A surface that mixes charged and greasy side chains sets a binder two tasks at once: it must shield the hydrocarbon from water while finding partners for the charges. Our site, on uroporphyrin-III C-methyltransferase from Corynebacterium, is such a surface, with tryptophans, leucine and proline in loops among arginines and lysines.

The target's sequence: MIHTAKVHDVLRGDATVHGRGVLTDRLWPRGVAKADMEWAWLKNVAPSTELRKWYGHDPEKWTEFRKRYRAELDELAAEGQEDVEKLLQWAEDDLTLLYGVADREHNQAIVLAEWLTKRLHKS

The starting design, a helical minibinder of 91 residues: MTIEEEMEAELERSLAEIEEYGYSAMSYLSARADRLLERLRRRGLSEEELDELYELFMEVLAASAESSDPQARAARRQDFEAYLRYLRRRQ

Modelled complex:
Amino acid sequence: MIHTAKVHDVLRGDATVHGRGVLTDRLWPRGVAKADMEWAWLKNVAPSTELRKWYGHDPEKWTEFRKRYRAELDELAAEGQEDVEKLLQWAEDDLTLLYGVADREHNQAIVLAEWLTKRLHKS
Amino acid sequence: MTIEEEMEAELERSLAEIEEYGYSAMSYLSARADRLLERLRRRGLSEEELDELYELFMEVLAASAESSDPQARAARRQDFEAYLRYLRRRQ
Repeated sequence: MIHTAKVHDVLRGDATVHGRGVLTDRLWPRGVAKADMEWAWLKNVAPSTELRKWYGHDPEKWTEFRKRYRAELDELAAEGQEDVEKLLQWAEDDLTLLYGVADREHNQAIVLAEWLTKRLHKS
Repeated sequence: MTIEEEMEAELERSLAEIEEYGYSAMSYLSARADRLLERLRRRGLSEEELDELYELFMEVLAASAESSDPQARAARRQDFEAYLRYLRRRQ
């Protein structure tokens, strides 16, 4: 099962990592010490810099952001990108996608979880 | 020192460390940048402005650590510098 959690909530004790945790942001999350990051960092699964900047956390762009990010993920998978391949393997068991962004309801980890779940059903 | 001067000095120090240590320095440099940003809050920067500075700063470091093509690295530097100029003008 694929879960999402904000990394700051986990460190505060307000959320739990189920199974394997993995950080999926492109940038190191603000305010998180190295000593507190127990999880692997698969930064190359994150949205491209240009997509992130275009989205700018604008709620009116959410539907289009989801479409474009899924297209980026499809392309990375078709290329056999290493971080995506690891994530697909780990997703066969319980996996928690960790993120640093403030918006808990509209962020890239939610899209990534949906994408992984769909891919697992194909096999 | 101006906000611009402090941020540029921090960037130059951080780039030197990225050149030597690569991605393994990111969490340390993130923490150092965050401490600077927290001090800059007293100069009237909003949380949104501090977050944007953080992201632009870290994008420069990430481009350097990834051995991205020189044009991509220059573009991230230009975005950061443009935002510093924007902040200076509204002061």

Every structure and outcome here is a computer prediction, untested by experiment. Each candidate is made from, and compared with, the template, meaning the best design so far. Replacements are always in the binder.

In the first candidate, Leu50 grazes the target's Arg30 and Leu56 grazes its Lys53. Is Leu50Asn with Leu56Met a gain or a loss for binding? A predicted loss. Asn50 hydrogen-bonds to Arg30 and the binder's Leu37 settles against it, but the binder's Glu47 loses its salt bridge there, and Met56 finds no lasting partner. A neutral hydrogen bond may be poor payment for a charge pair.

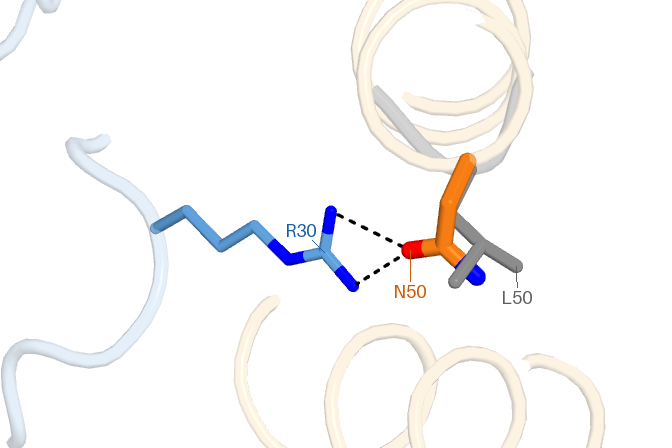
Leu50Asn beside the target's Arg30, with the old side chain in gray, the new one in orange and the target in blue. Here and below, any dashes link polar atoms that lie close in one sampled model; the discussion ignores those that don't recur across predictions.

The binder's Tyr23 lies against the target's Trp41 and Lys43, while Glu47 pairs with the target's Arg30. What do Tyr23Phe and Glu47Leu do to affinity? They reduce it sharply in the model. Phe23 keeps both contacts, but Leu47 has no stable hold on the target. Salt bridges appear elsewhere, from the binder's Glu66 and Arg76 to the target's Lys43 and Glu50 respectively. The missing acid is a plausible cause, though the missing hydroxyl could matter too.

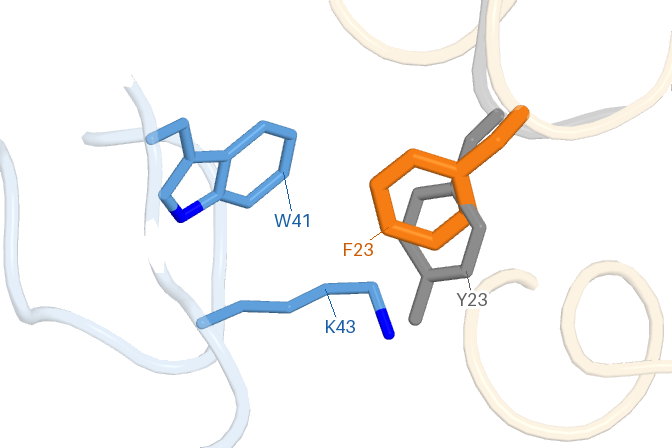
Tyr23Phe with the target's Trp41 and Lys43.

On the binder's second helix, Met26 rests on the target's Trp41 and Ser30 on its Trp28. Does the binder attach better after Met26Tyr and Ser30Val? No, it is predicted to attach less well. Both new residues keep their tryptophans, and the Glu66 bridge appears again. However, the binder's Tyr23 leaves Trp41, Ser27 leaves Trp28, and Asp34 loses its bridge to the target's Arg30. The added bulk may nudge the helix out of place.

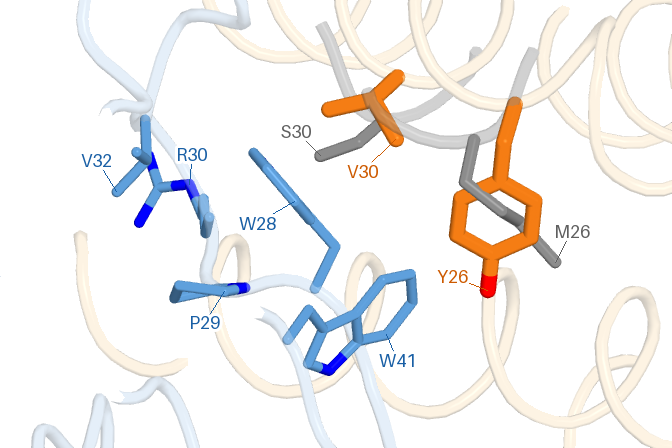
Ser30Val and Met26Tyr near the target's Trp28, Arg30 and Trp41.

Asp79, on the fourth helix, forms a salt bridge with the target's Lys53, while Leu50 only brushes the target's Arg30. Does Leu50Ile with Asp79Asn raise, lower or preserve binding? It lowers predicted binding greatly. Ile50 remains a marginal contact and Asn79 lets go, although the binder's Glu59 picks up Lys53 and Arg76 bridges to the target's Glu50. Asparagine has aspartate's shape without its charge, so the lost charge is the likelier culprit.

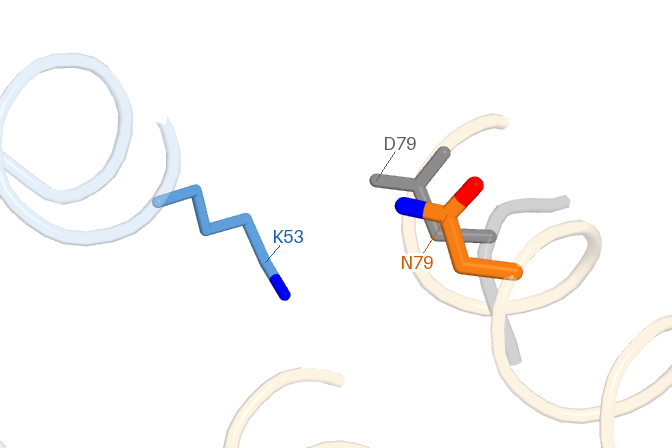
Asp79Asn beside the target's Lys53.

Tyr54, on the third helix, hydrogen-bonds to the backbone of the target's Trp28 and lies against its Pro29 and Arg30. The binder's Arg41 sits near that same Arg30, positive beside positive. Is Arg41Gln with Tyr54Asp a gain or a loss? Seemingly a heavy loss, with the model unable to place the binder reliably. Removing a repulsion should be harmless in principle, so suspicion falls on trading a broad ring for a short acid.

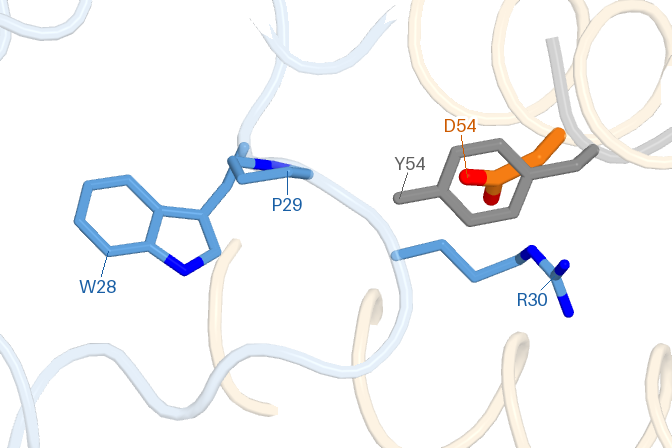
Tyr54Asp at the target's Trp28, Pro29 and Arg30.

The binder's Asp34 is another salt-bridge partner of the target's Arg30. What happens to affinity when Asp34Gln accompanies Tyr54Ile, at the ring that lies along this loop? Predicted affinity falls steeply, and again no trustworthy arrangement emerges. Isoleucine is greasy but neither flat nor able to hydrogen-bond through its side chain, and glutamine is uncharged. Either change could be responsible.

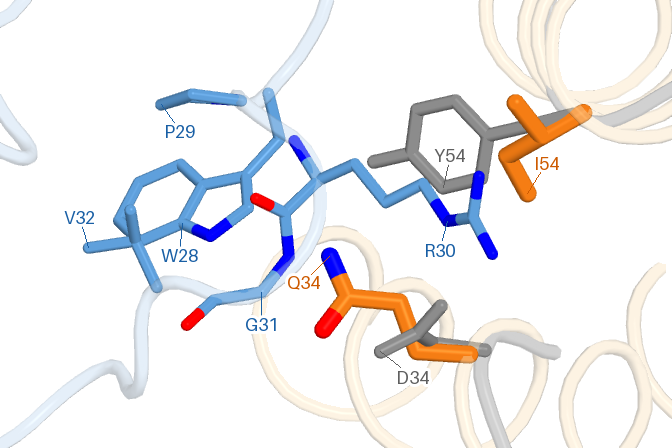
Tyr54Ile and Asp34Gln, drawn on the template's pose beside the target's loop from Trp28 to Val32.

Does the binder attach better with Tyr54Trp alone, a larger ring in place of the one touching the target's Trp28, Pro29 and Arg30? No, far less well, by prediction. Trp54 still covers Pro29 and Arg30, but the backbone hydrogen bond is gone. This time the cost belongs to one replacement, and it suggests that the bigger ring fits the loop poorly.

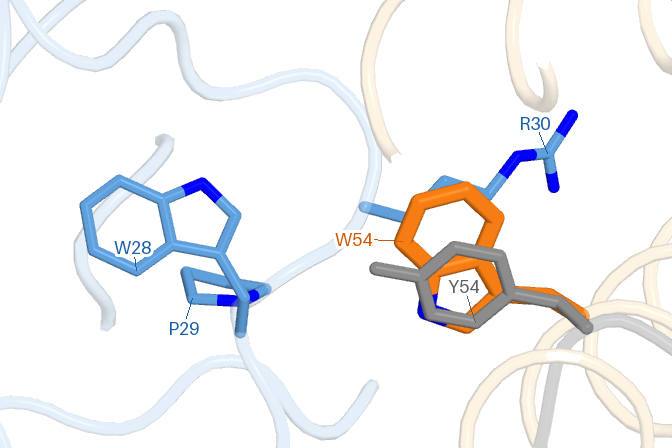
Tyr54Trp against the target's Trp28, Pro29 and Arg30.

Neither Ile18, in the first helix, nor Ala72, in the fourth, makes lasting contact with the target. Do Ile18Ala and Ala72Val raise, lower or preserve binding? They raise it in the model, and this candidate becomes the template. Both positions stay out of contact. The binder's Arg76 gains its bridge to the target's Glu50, but that also appeared in losing candidates, so the contacts do not explain the improvement. The helices may simply sit together differently.

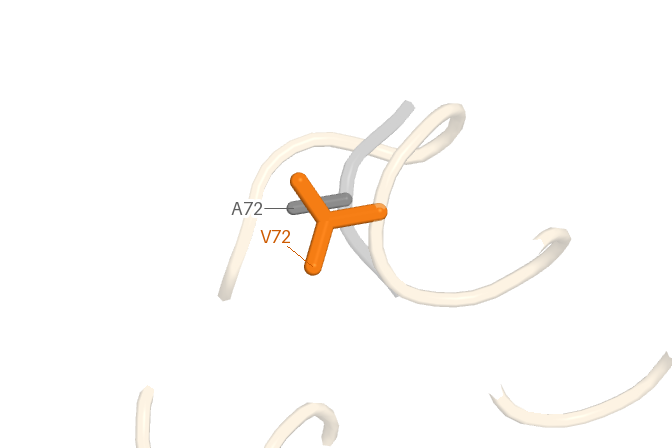
Ala72Val, with no target residue close enough to draw.

Next come two binder tyrosines, Tyr23 on the target's Trp41 and Lys43, and Tyr54 on its Trp28, Pro29 and Arg30. Is Tyr23Trp with Tyr54Arg a gain or a loss? A large predicted loss. Trp23 keeps its partners, and Arg54 even keeps the backbone hydrogen bond, though it leaves Pro29. The binder's Asp34 and Glu38 both lose their bridges to Arg30, with Asp34 shifting to the backbone of the target's Gly31. A new positive charge beside Arg30 may disrupt the acids around it.

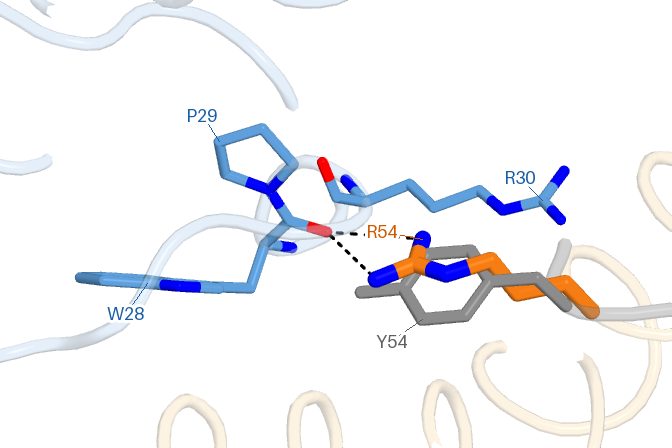
Tyr54Arg near the target's Trp28, Pro29 and Arg30.

Glu55 and Glu59, on the third helix, both lie against the target's Leu27 and pair with its Arg52, and Glu59 also touches its Thr49. What do Glu55Leu and Glu59Asp do to affinity? They raise predicted affinity, and both join the template. Leu55 only skims Leu27 and Arg52, while Asp59 gives up the packing and bridges to both Arg52 and the target's Lys53. The shorter acid may sit better between two positive charges, though the credit belongs to the pair.

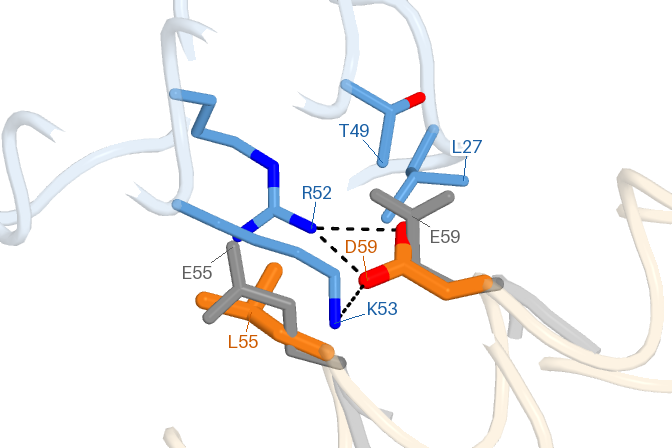
Glu59Asp and Glu55Leu among the target's Leu27, Thr49, Arg52 and Lys53.

The binder's Ser30 nestles against the target's Trp28, and Asp79 pairs with the target's Lys53. Does the binder attach better after Ser30Lys and Asp79Tyr? No, the prediction is far worse, and the binder has no dependable placement. A long positive side chain may crowd a loop that already carries arginine, while tyrosine cannot supply the lost salt bridge. Both echo earlier losses involving these positions.

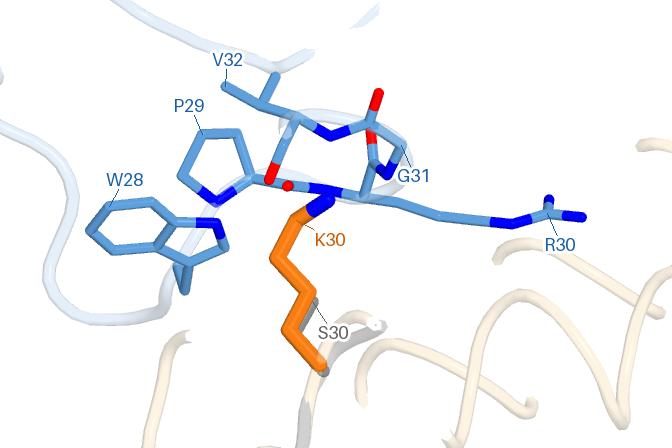
Ser30Lys, drawn on the template's pose near the target's Trp28, Pro29 and Arg30.

Met58 rests on the target's Leu27, next to Asp59 with its bridges to the target's Arg52 and Lys53. Do Met58Leu and Asp59Glu raise, lower or preserve binding? They lower it substantially in the model. Leu58 still meets Leu27, and Glu59 returns to packing on Leu27 and the target's Thr49, keeping Arg52 but losing Lys53. That fits a preference for aspartate here, although branched leucine may also fit less well than flexible methionine.

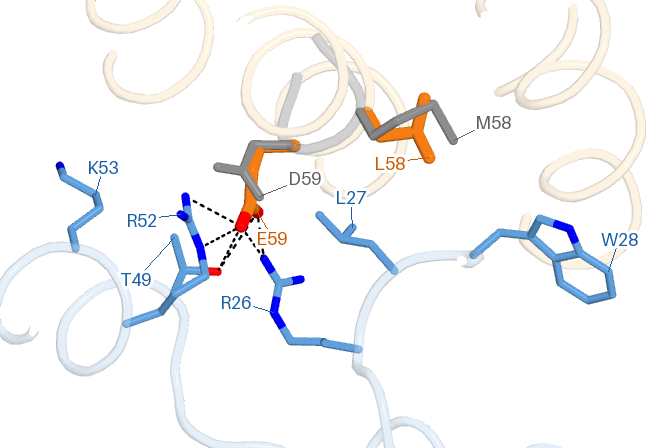
Asp59Glu and Met58Leu near the target's Leu27, Thr49, Arg52 and Lys53.

In the updated template, Tyr54 still hydrogen-bonds to the target's Trp28 backbone and covers its Pro29 and Arg30. Is Tyr54Trp a gain or a loss in this setting? Seemingly a large loss again. Trp54 now spreads over the target's Leu27 through Arg30, and the binder's Leu55 leans on the target's Arg52, but the hydrogen bond is absent. Touching more of a loop need not mean fitting it better.

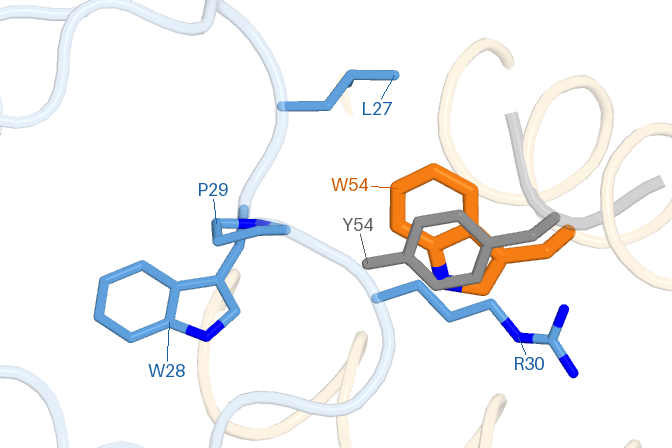
Tyr54Trp along the target's Leu27, Trp28, Pro29 and Arg30.

Glu38 is one of the binder's acids paired with the target's Arg30. What does Glu38Gln do to affinity? It leaves predicted affinity about where it was, so the template stands. Gln38 makes no lasting contact, and the binder's Asp34, Glu47 and Asp51 presumably satisfy the arginine without it.

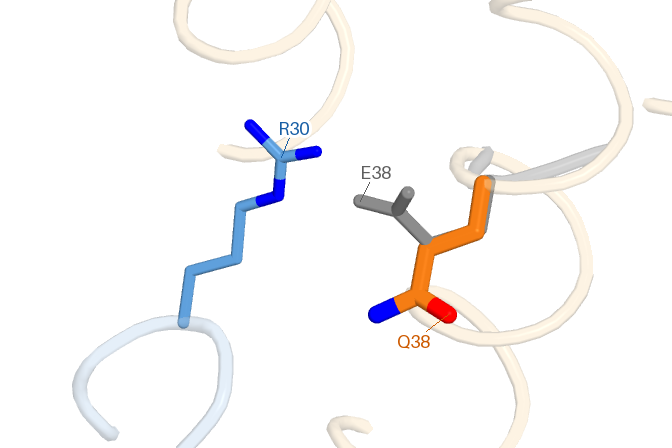
Glu38Gln beside the target's Arg30.

Ser27, on the second helix, touches the target's Trp28 and Lys34. Does the binder attach better after Ser27Pro? Yes, according to the model, and this becomes the template. Pro27 keeps both contacts and adds the target's Trp41. The binder's Tyr23 gains a hydrogen bond to the target's Arg26 backbone, its Tyr28 reaches Lys34, and its Glu66 pairs with the target's Lys43. Proline often disrupts helices, but its compact ring packs well on aromatic faces and probably suits this spot between tryptophans.

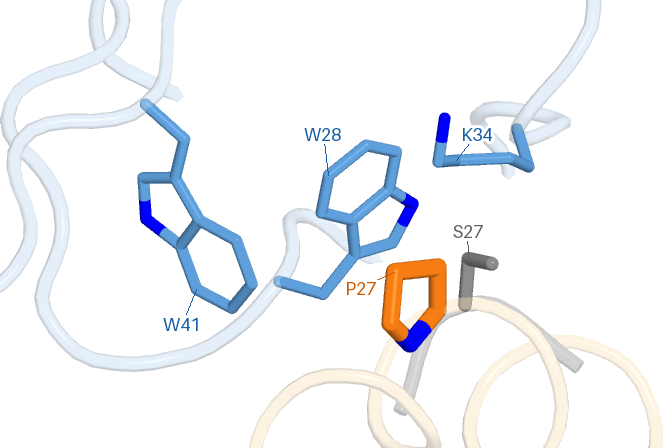
Ser27Pro among the target's Trp28, Lys34 and Trp41.

Tyr54 now touches the target's Arg30 and hydrogen-bonds to its Trp28 backbone, while Glu66 holds the target's Lys43. Do Tyr54His and Glu66Ser raise, lower or preserve binding? They roughly preserve it in the prediction, and the template is unchanged. His54 lies on the target's Pro29 and Arg30 without the hydrogen bond, and Ser66 disengages. The binder's Asp34 and Glu38 lose their Arg30 bridges, while Leu50 and Leu55 gain packing. Those bonds are apparently negotiable, so ring size may matter more at position 54 than the hydroxyl.

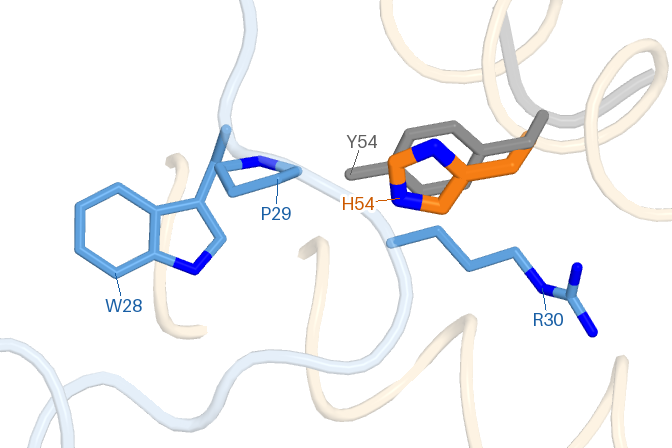
Tyr54His at the target's Trp28, Pro29 and Arg30.

Pro27 sits against the target's Trp28, Lys34 and Trp41, and Glu66 pairs with its Lys43. Is Pro27Asp with Glu66Arg a gain or a loss? A severe predicted loss, with no reliable placement of the binder. Aspartate puts a water-loving charge between tryptophans, and arginine faces a lysine with like charge. Either could be costly.

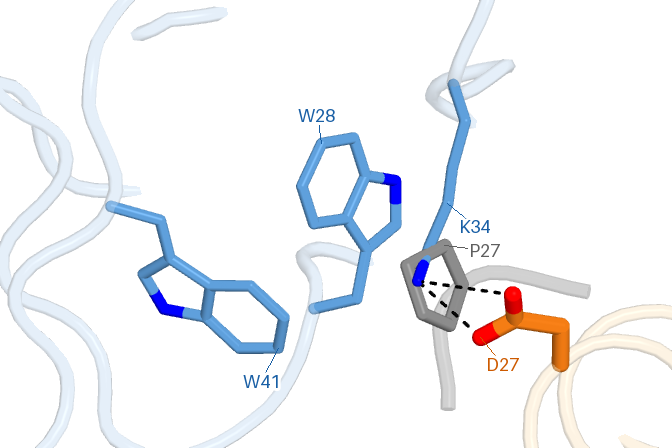
Pro27Asp among the target's Trp28, Lys34 and Trp41.

The best design overall carries Ile18Ala, Ser27Pro, Glu55Leu, Glu59Asp and Ala72Val. It is predicted to bind far better than the start, with a confidently modelled interface.

Its sequence: MTIEEEMEAELERSLAEAEEYGYSAMPYLSARADRLLERLRRRGLSEEELDELYLLFMDVLAASAESSDPQVRAARRQDFEAYLRYLRRRQ

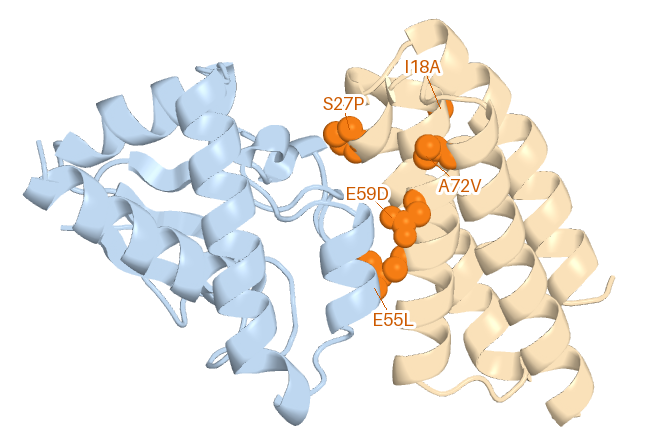
The final complex, with the target in pale blue, the binder in pale orange and the replaced side chains as orange spheres.

Against this target, the predictions favor compact packing surrounded by well-placed acids. On the binder's second helix, that means proline at 27 between the target's Trp28 and Trp41, with Tyr23 and a small residue at 30 alongside. Position 54 favors a modest aromatic ring on the loop, tyrosine or possibly histidine, and Met58 covers the target's Leu27.

The favored design also surrounds the target's Arg30 with acids at 34, 47 and 51, the one at 38 being dispensable. Asp59, accompanied by Leu55, spans the target's Arg52 and Lys53, and Asp79 gives that lysine a second partner. The clearest thing to avoid is tryptophan at 54. With less certainty, since these replacements came in pairs, the predictions also discourage non-aromatic residues at 54, bulk at 30, charge at 27, neutralizing 47 or 79, and positive side chains facing the target's own arginines and lysines.